Biochemist: How does a small helical protein grip a surface that mixes positive charges with aromatic rings? The target is a PadR family transcriptional regulator from Methanomicrobiaceae.

Target sequence: MDEFDGVLVMLKAAGGRIPGRTAIQKLGYFSTIPGAIGAHYRPHYYGPYSADIAGAIQALVSYGFIEERVETPVAPGSAAAPDWKRYTYSLTADGERLVQRLEKEYASEFREIEEIVSICRDTANLDSKTLSWAAKVHYIQTLEQRGLSHDEIREIARTLNWDLTEDQIDRGVNLLTSLHLS

Starting binder: MTREEAEAELAKYFEVFEFFVEHKEEFGEDLEDYLAEAFFDIIDHVRKNGLDYTDDELQEMARELAQ

Here is the predicted structure of the unmutated complex.
Amino acid sequence: MDEFDGVLVMLKAAGGRIPGRTAIQKLGYFSTIPGAIGAHYRPHYYGPYSADIAGAIQALVSYGFIEERVETPVAPGSAAAPDWKRYTYSLTADGERLVQRLEKEYASEFREIEEIVSICRDTANLDSKTLSWAAKVHYIQTLEQRGLSHDEIREIARTLNWDLTEDQIDRGVNLLTSLHLS
Amino acid sequence: MTREEAEAELAKYFEVFEFFVEHKEEFGEDLEDYLAEAFFDIIDHVRKNGLDYTDDELQEMARELAQ
């Protein structure tokens, strides 16, 4: 399915709501690997990123299939924080109706995305940090055609401007094992 | 929005990114996620307004601020 349909299905699989763009991006990354979503990923400073997924989120908000809720968090311990935003995305009634059609039309891809999201929820509580660590580790593993030690993963991560600790690699590999991507 | 206005707004998005870097000890494990979301705002603003920055240039600017 395309990136527009993929974002809708990921939101449905997550219970109709995802806090933040990072979690959506990383769930999208995992969904591209078995071919359930047709989006292009490249390395960015904070891990694998797709402009296709980012554009789909904006378009779906504009068309009224998803809702974007924007909050300005209170900064811990700081008196003079600039205005900064946190985003939460939710299916609308129109989005839900479209997802019901997608479940029939793209049944195989729909179930693959549901499985990916279910594993990420059960293993990592959909935590965007853990999803990001797993996505970084997986991306590095695809650059090499051999098994990598954790030290080798850390060294390649530095060349991509990704700082991964041993614990973050361990937690990323644990999630990837559950996803059958390790 | 004019090009000058869009450039001025871009500077504000970088101020948010810079604030997270300067106060990194206050955010703990959430820091990387906050930096990522702030960087997504930078990328989206540049693209929406057709500003003359490549992704590689924006990433280099963010890397320099984060060191």

Structural biologist: Charged groups give up water on binding and need partners in return, while rings offer surfaces to pack against. All structures and outcomes here are computed, with no experimental test of binding.

Biochemist: Take the binder's Ile43Tyr first. That isoleucine, in helix 2, only grazes target His44 and Tyr49.

Structural biologist: The mutant ranks about level with the starting design, which remains the incumbent. Tyrosine packs against both target rings, but binder Asp55 loses contact with His44, so the changes may cancel.

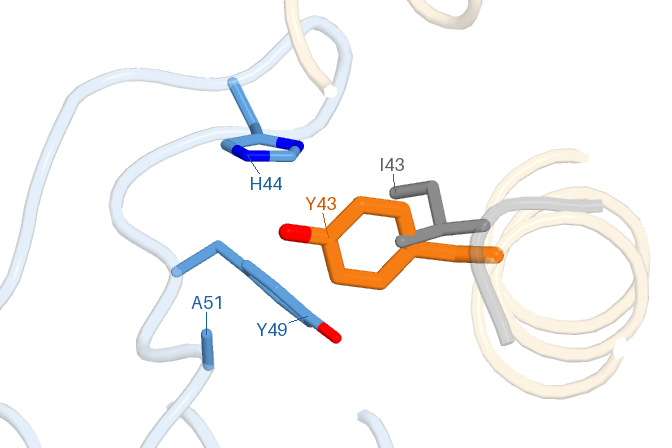
Ile43Tyr near target His44, Tyr49 and Ala51, with the old side chain gray, the new one orange and target residues blue. Throughout, dashed lines are the polar contacts of just the one model drawn; the description keeps to bonds found in a majority of the models.

Biochemist: What about Phe39Met? This helix 2 phenylalanine rests on target Tyr46.

Structural biologist: It is predicted to stabilize the complex and becomes the incumbent. Methionine also rests on Tyr46, while binder Asp44 loses a hydrogen bond to target Gln58. A flexible side chain may fit the ring more comfortably, though the contacts alone don't explain the gain.

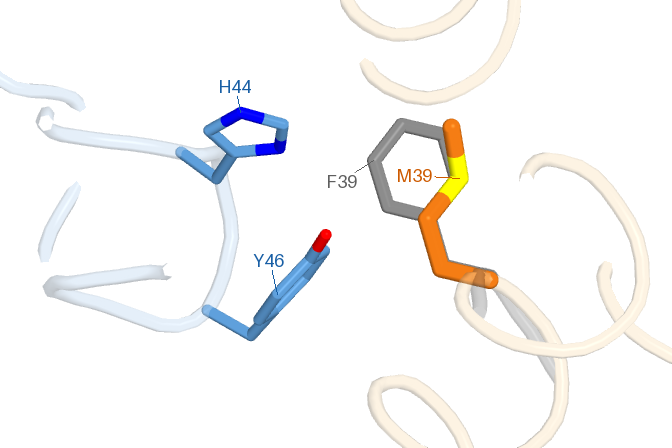
Phe39Met beside target His44 and Tyr46.

Biochemist: And Asp30Gln+Glu37Asp, both in helix 2? Asp30 forms a salt bridge with target Lys129. Glu37 forms one with target Arg21 and hydrogen-bonds to Thr22 and the backbone of both.

Structural biologist: Predicted affinity is lower. Gln30 has no steady partner. Asp37 pairs with target Arg21 and Arg86, but is apparently too short to keep the bonds to Thr22 and the target backbone. Either mutation could be responsible.

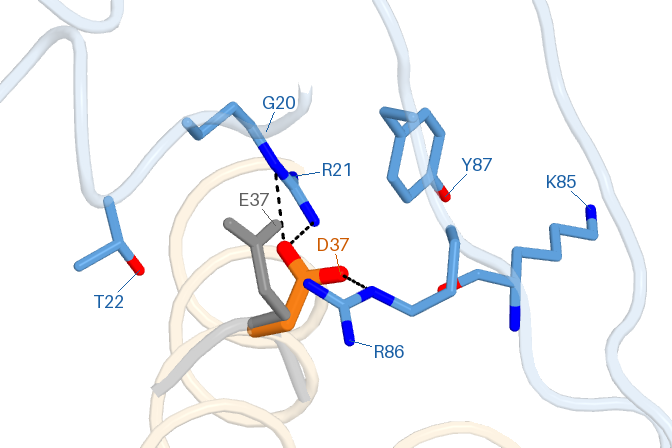
Glu37Asp among target Gly20, Arg21, Thr22, Lys85, Arg86 and Tyr87.

Biochemist: Consider Phe19Tyr+Phe40His. Phe19, in helix 1, lies against a target loop at Ala75, Ala81 and Pro82. Phe40, in helix 2, covers target Arg21, Thr22 and Tyr49.

Structural biologist: The ranking hardly moves, so the incumbent stays. Tyr19 keeps Ala81 and Pro82. His40 leaves Thr22, adds target Gln25 and hydrogen-bonds to Tyr46, perhaps exchanging one set of interactions for a comparable one.

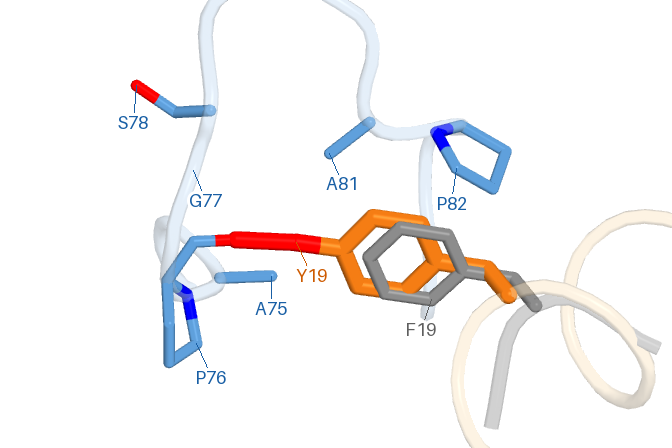
Phe19Tyr by the target loop, including Ala75, Ser78, Ala81 and Pro82.

Biochemist: In helix 3, Arg63 leans on target Asn161. What does Arg63Tyr do?

Structural biologist: Predicted affinity is essentially unchanged, and arginine stays. Tyrosine leans on the same asparagine, suggesting that this contact needs no positive charge.

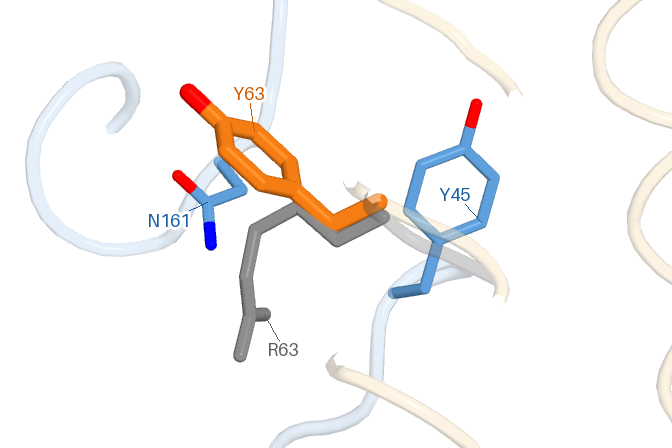
Arg63Tyr near target Tyr45 and Asn161.

Biochemist: Back in helix 1, how does Glu15Arg+Phe19Leu fare? Glu15 just brushes target Pro82, and Phe19 spans Ala75, Ala81 and Pro82.

Structural biologist: That mutant ranks lower. Arg15 makes no lasting contact, Leu19 reaches only Pro82, and binder Val16 loses that proline. Reduced loop coverage is a plausible cause, but so is adding positive charge against a basic site.

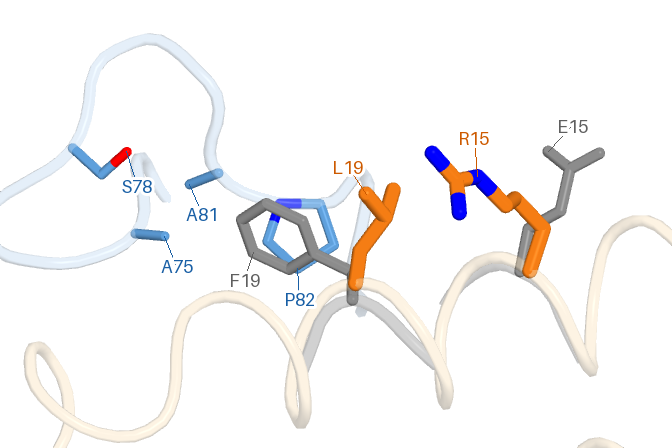
Glu15Arg+Phe19Leu with target Ala75, Ser78, Ala81 and Pro82.

Biochemist: Then Glu37Gln+Asp41Glu? Both original helix 2 acids pair with target Arg21. Glu37 also holds Thr22, and Asp41 hydrogen-bonds to Tyr87.

Structural biologist: The pair is predicted to destabilize the complex. Gln37 abandons its network to pack on target Trp84, while Glu41 keeps Tyr87 but loses Arg21. Both charge and reach probably matter around this arginine, although the two effects aren't separated.

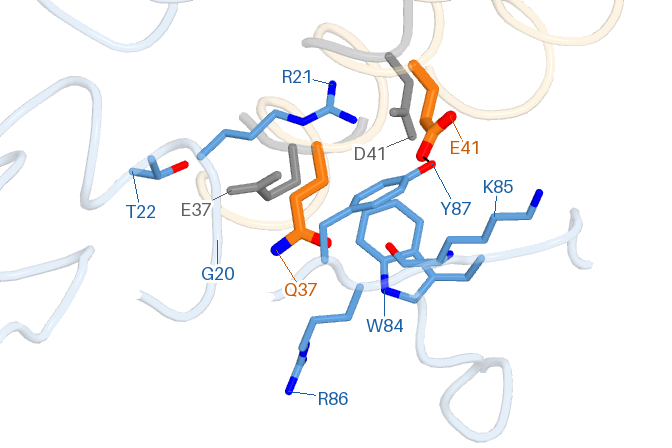
Glu37Gln+Asp41Glu amid target residues including Arg21, Thr22, Trp84 and Tyr87.

Biochemist: What of Phe19Tyr alone, where phenylalanine meets target Ala75, Ala81 and Pro82?

Structural biologist: It ranks alongside the incumbent and isn't adopted. The ring trades Ala75 for target Trp84, so the loop seems to accept either aromatic.

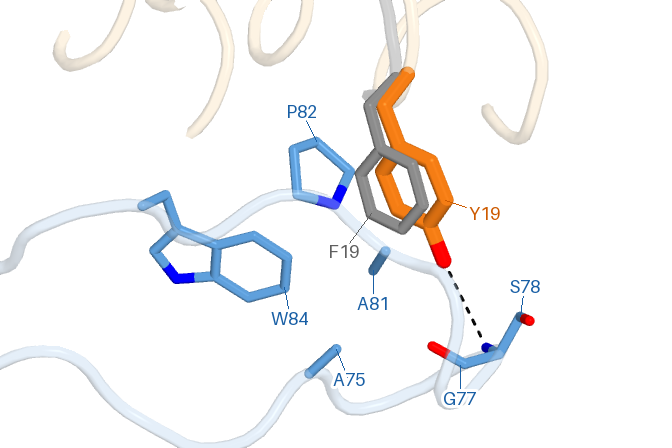
Phe19Tyr with target residues including Ala75, Ala81, Pro82 and Trp84.

Biochemist: And Phe40Met, replacing the ring that sits on target Arg21, Thr22 and Tyr49?

Structural biologist: There is little change in predicted affinity, so Phe40 remains. Methionine keeps Arg21 and Thr22 and swaps Tyr49 for Tyr46. Together with the histidine mutant, this suggests that several sizeable side chains can fill the space.

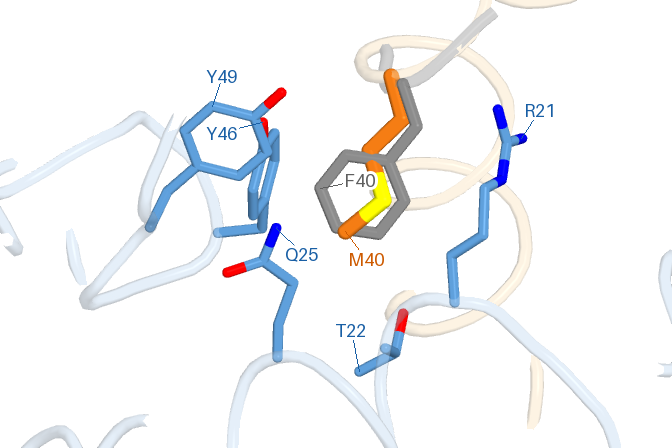
Phe40Met among target Arg21, Thr22, Gln25, Tyr46 and Tyr49.

Biochemist: In the incumbent's helix 3, Asp55 hydrogen-bonds to target His44 and Arg63 touches Asn161. What happens with Asp55Asn+Arg63Ala?

Structural biologist: Predicted affinity is lower than the incumbent's. Asn55 has no steady target contact, and Ala63 touches Tyr45 instead of Asn161. Losing the acid may matter, as may losing bulk at 63, which the tolerated tyrosine preserved.

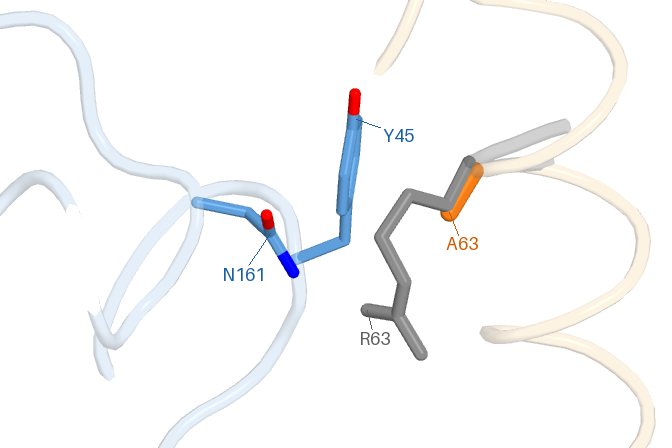
Arg63Ala near target Tyr45 and Asn161.

Biochemist: How about Phe19Tyr+Gln59Asp? Phe19 lies on the target's Pro82 loop. Gln59, in helix 3, packs on target His44 and hydrogen-bonds to the Tyr45 backbone.

Structural biologist: This mutant ranks higher and takes over as incumbent. Tyr19 hydrogen-bonds to target Ser78. Asp59 hydrogen-bonds to His44 and packs on both His44 and Tyr45, while binder Ile43 and Ala62 gain contacts with Tyr46 and Tyr45, respectively. Since Phe19Tyr alone was neutral, the shorter, acidic residue probably helps seat the binder against this aromatic loop.

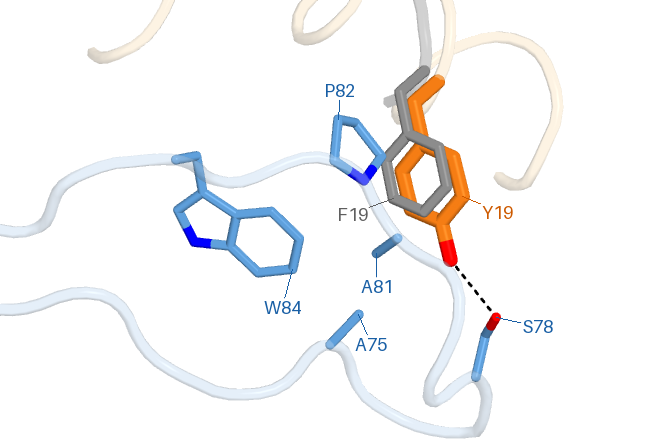
Phe19Tyr beside target Ala75, Ser78, Ala81, Pro82 and Trp84.

Biochemist: What does the reversal Tyr19Phe do, removing the hydroxyl that bonds to target Ser78?

Structural biologist: The ranking is much the same, and Tyr19 stays. Phenylalanine regains Ala75 and retains Ala81, Pro82 and Trp84. The hydroxyl appears dispensable, which points to Gln59Asp as the source of the preceding gain.

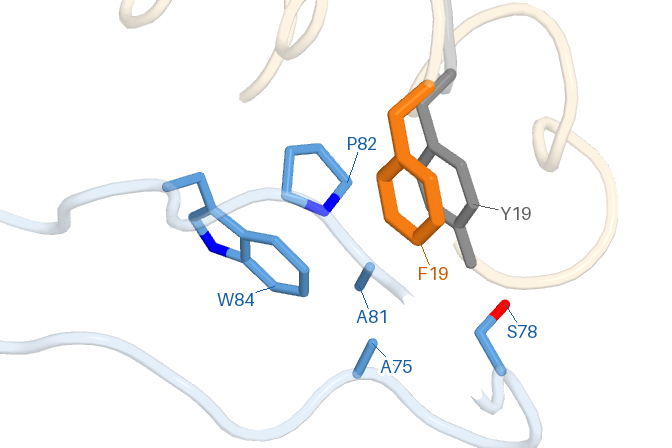
Tyr19Phe beside target Ala75, Ser78, Ala81, Pro82 and Trp84.

Biochemist: Take Glu60Ala+Ala66Asp, in helix 3. Glu60 has no steady target partner, and Ala66 makes only glancing contact with target Tyr45.

Structural biologist: Together they are predicted to stabilize the complex, giving a new incumbent. Ala60 still has no partner, whereas Asp66 packs on Tyr45 and hydrogen-bonds to it. Binder Met39 now reaches Tyr45 too, and Glu32 gains a hydrogen bond to target Ser132. Better engagement of Tyr45 is the likely reason, though a contribution from Ala60 can't be excluded.

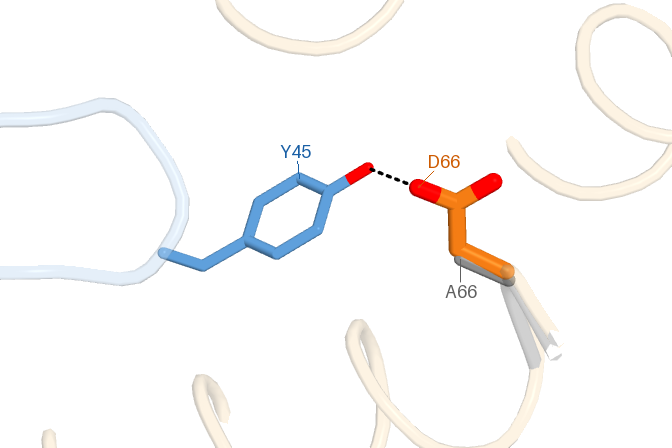
Ala66Asp next to target Tyr45.

Biochemist: And Tyr34Val? In the incumbent, this helix 2 tyrosine packs against target Arg86.

Structural biologist: It ranks lower. Valine touches target Trp84 instead, and binder Arg47 loses its contacts with target Tyr49 and Ala51. A broad ring probably suits the arginine better, and valine, branched close to its backbone, is also a poorer helix former.

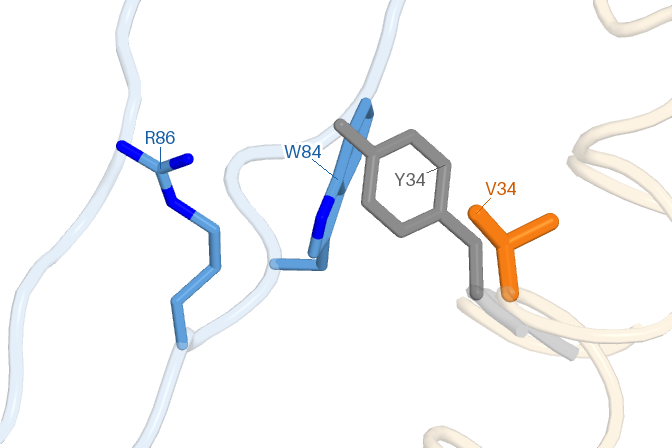
Tyr34Val with target Trp84 and Arg86.

Biochemist: What about Phe20Ile, where a helix 1 ring meets target Trp84?

Structural biologist: Predicted affinity barely shifts, and the incumbent stands. Isoleucine makes no steady target contact, so that ring contact seems to contribute little. Binder Asp33 also loses its hydrogen bond to target Thr22, but this happens in both neutral and lower-ranking mutants and explains little by itself.

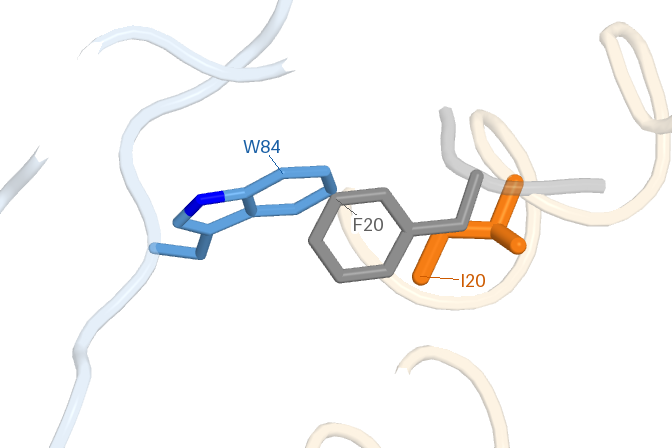
Phe20Ile near target Trp84.

Biochemist: Which design is best overall?

Structural biologist: The one carrying Phe19Tyr+Phe39Met+Gln59Asp+Glu60Ala+Ala66Asp. It ranks far higher than the start, and its interface is predicted with confidence.

Final binder: MTREEAEAELAKYFEVFEYFVEHKEEFGEDLEDYLAEAMFDIIDHVRKNGLDYTDDELDAMARELDQ

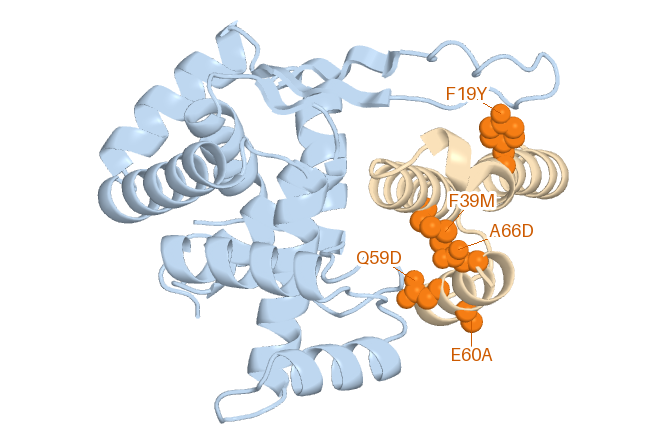
The final complex, with the target pale blue, the binder pale orange and side chains that differ from the start as orange spheres.

Biochemist: So what does this target want from a binder?

Structural biologist: The predictions favor an acidic helix 2. Binder Glu37, Asp41 and Asp44 surround target Arg21, with Glu37 also reaching Thr22 and the backbone, while Asp30 and Glu32 pair with target Lys129 and Lys136. Against the target's aromatic loop, His44 to Tyr46, they favor flexible Met39 and short acids at binder positions 55, 59 and 66, although 55 and 66 changed only alongside other mutations.

They also favor tyrosine at binder position 34 against target Arg86, and either phenylalanine or tyrosine at 19 against Pro82. Binder positions 20, 40, 43 and 63 each tolerate another sizeable side chain, with no predicted gain. Avoid valine at 34 and, on the evidence of paired mutations, be wary of shortening or neutralizing Glu37, lengthening Asp41, neutralizing Asp30 or Asp55, adding positive charge at 15, or shrinking the side chains at 19 and 63.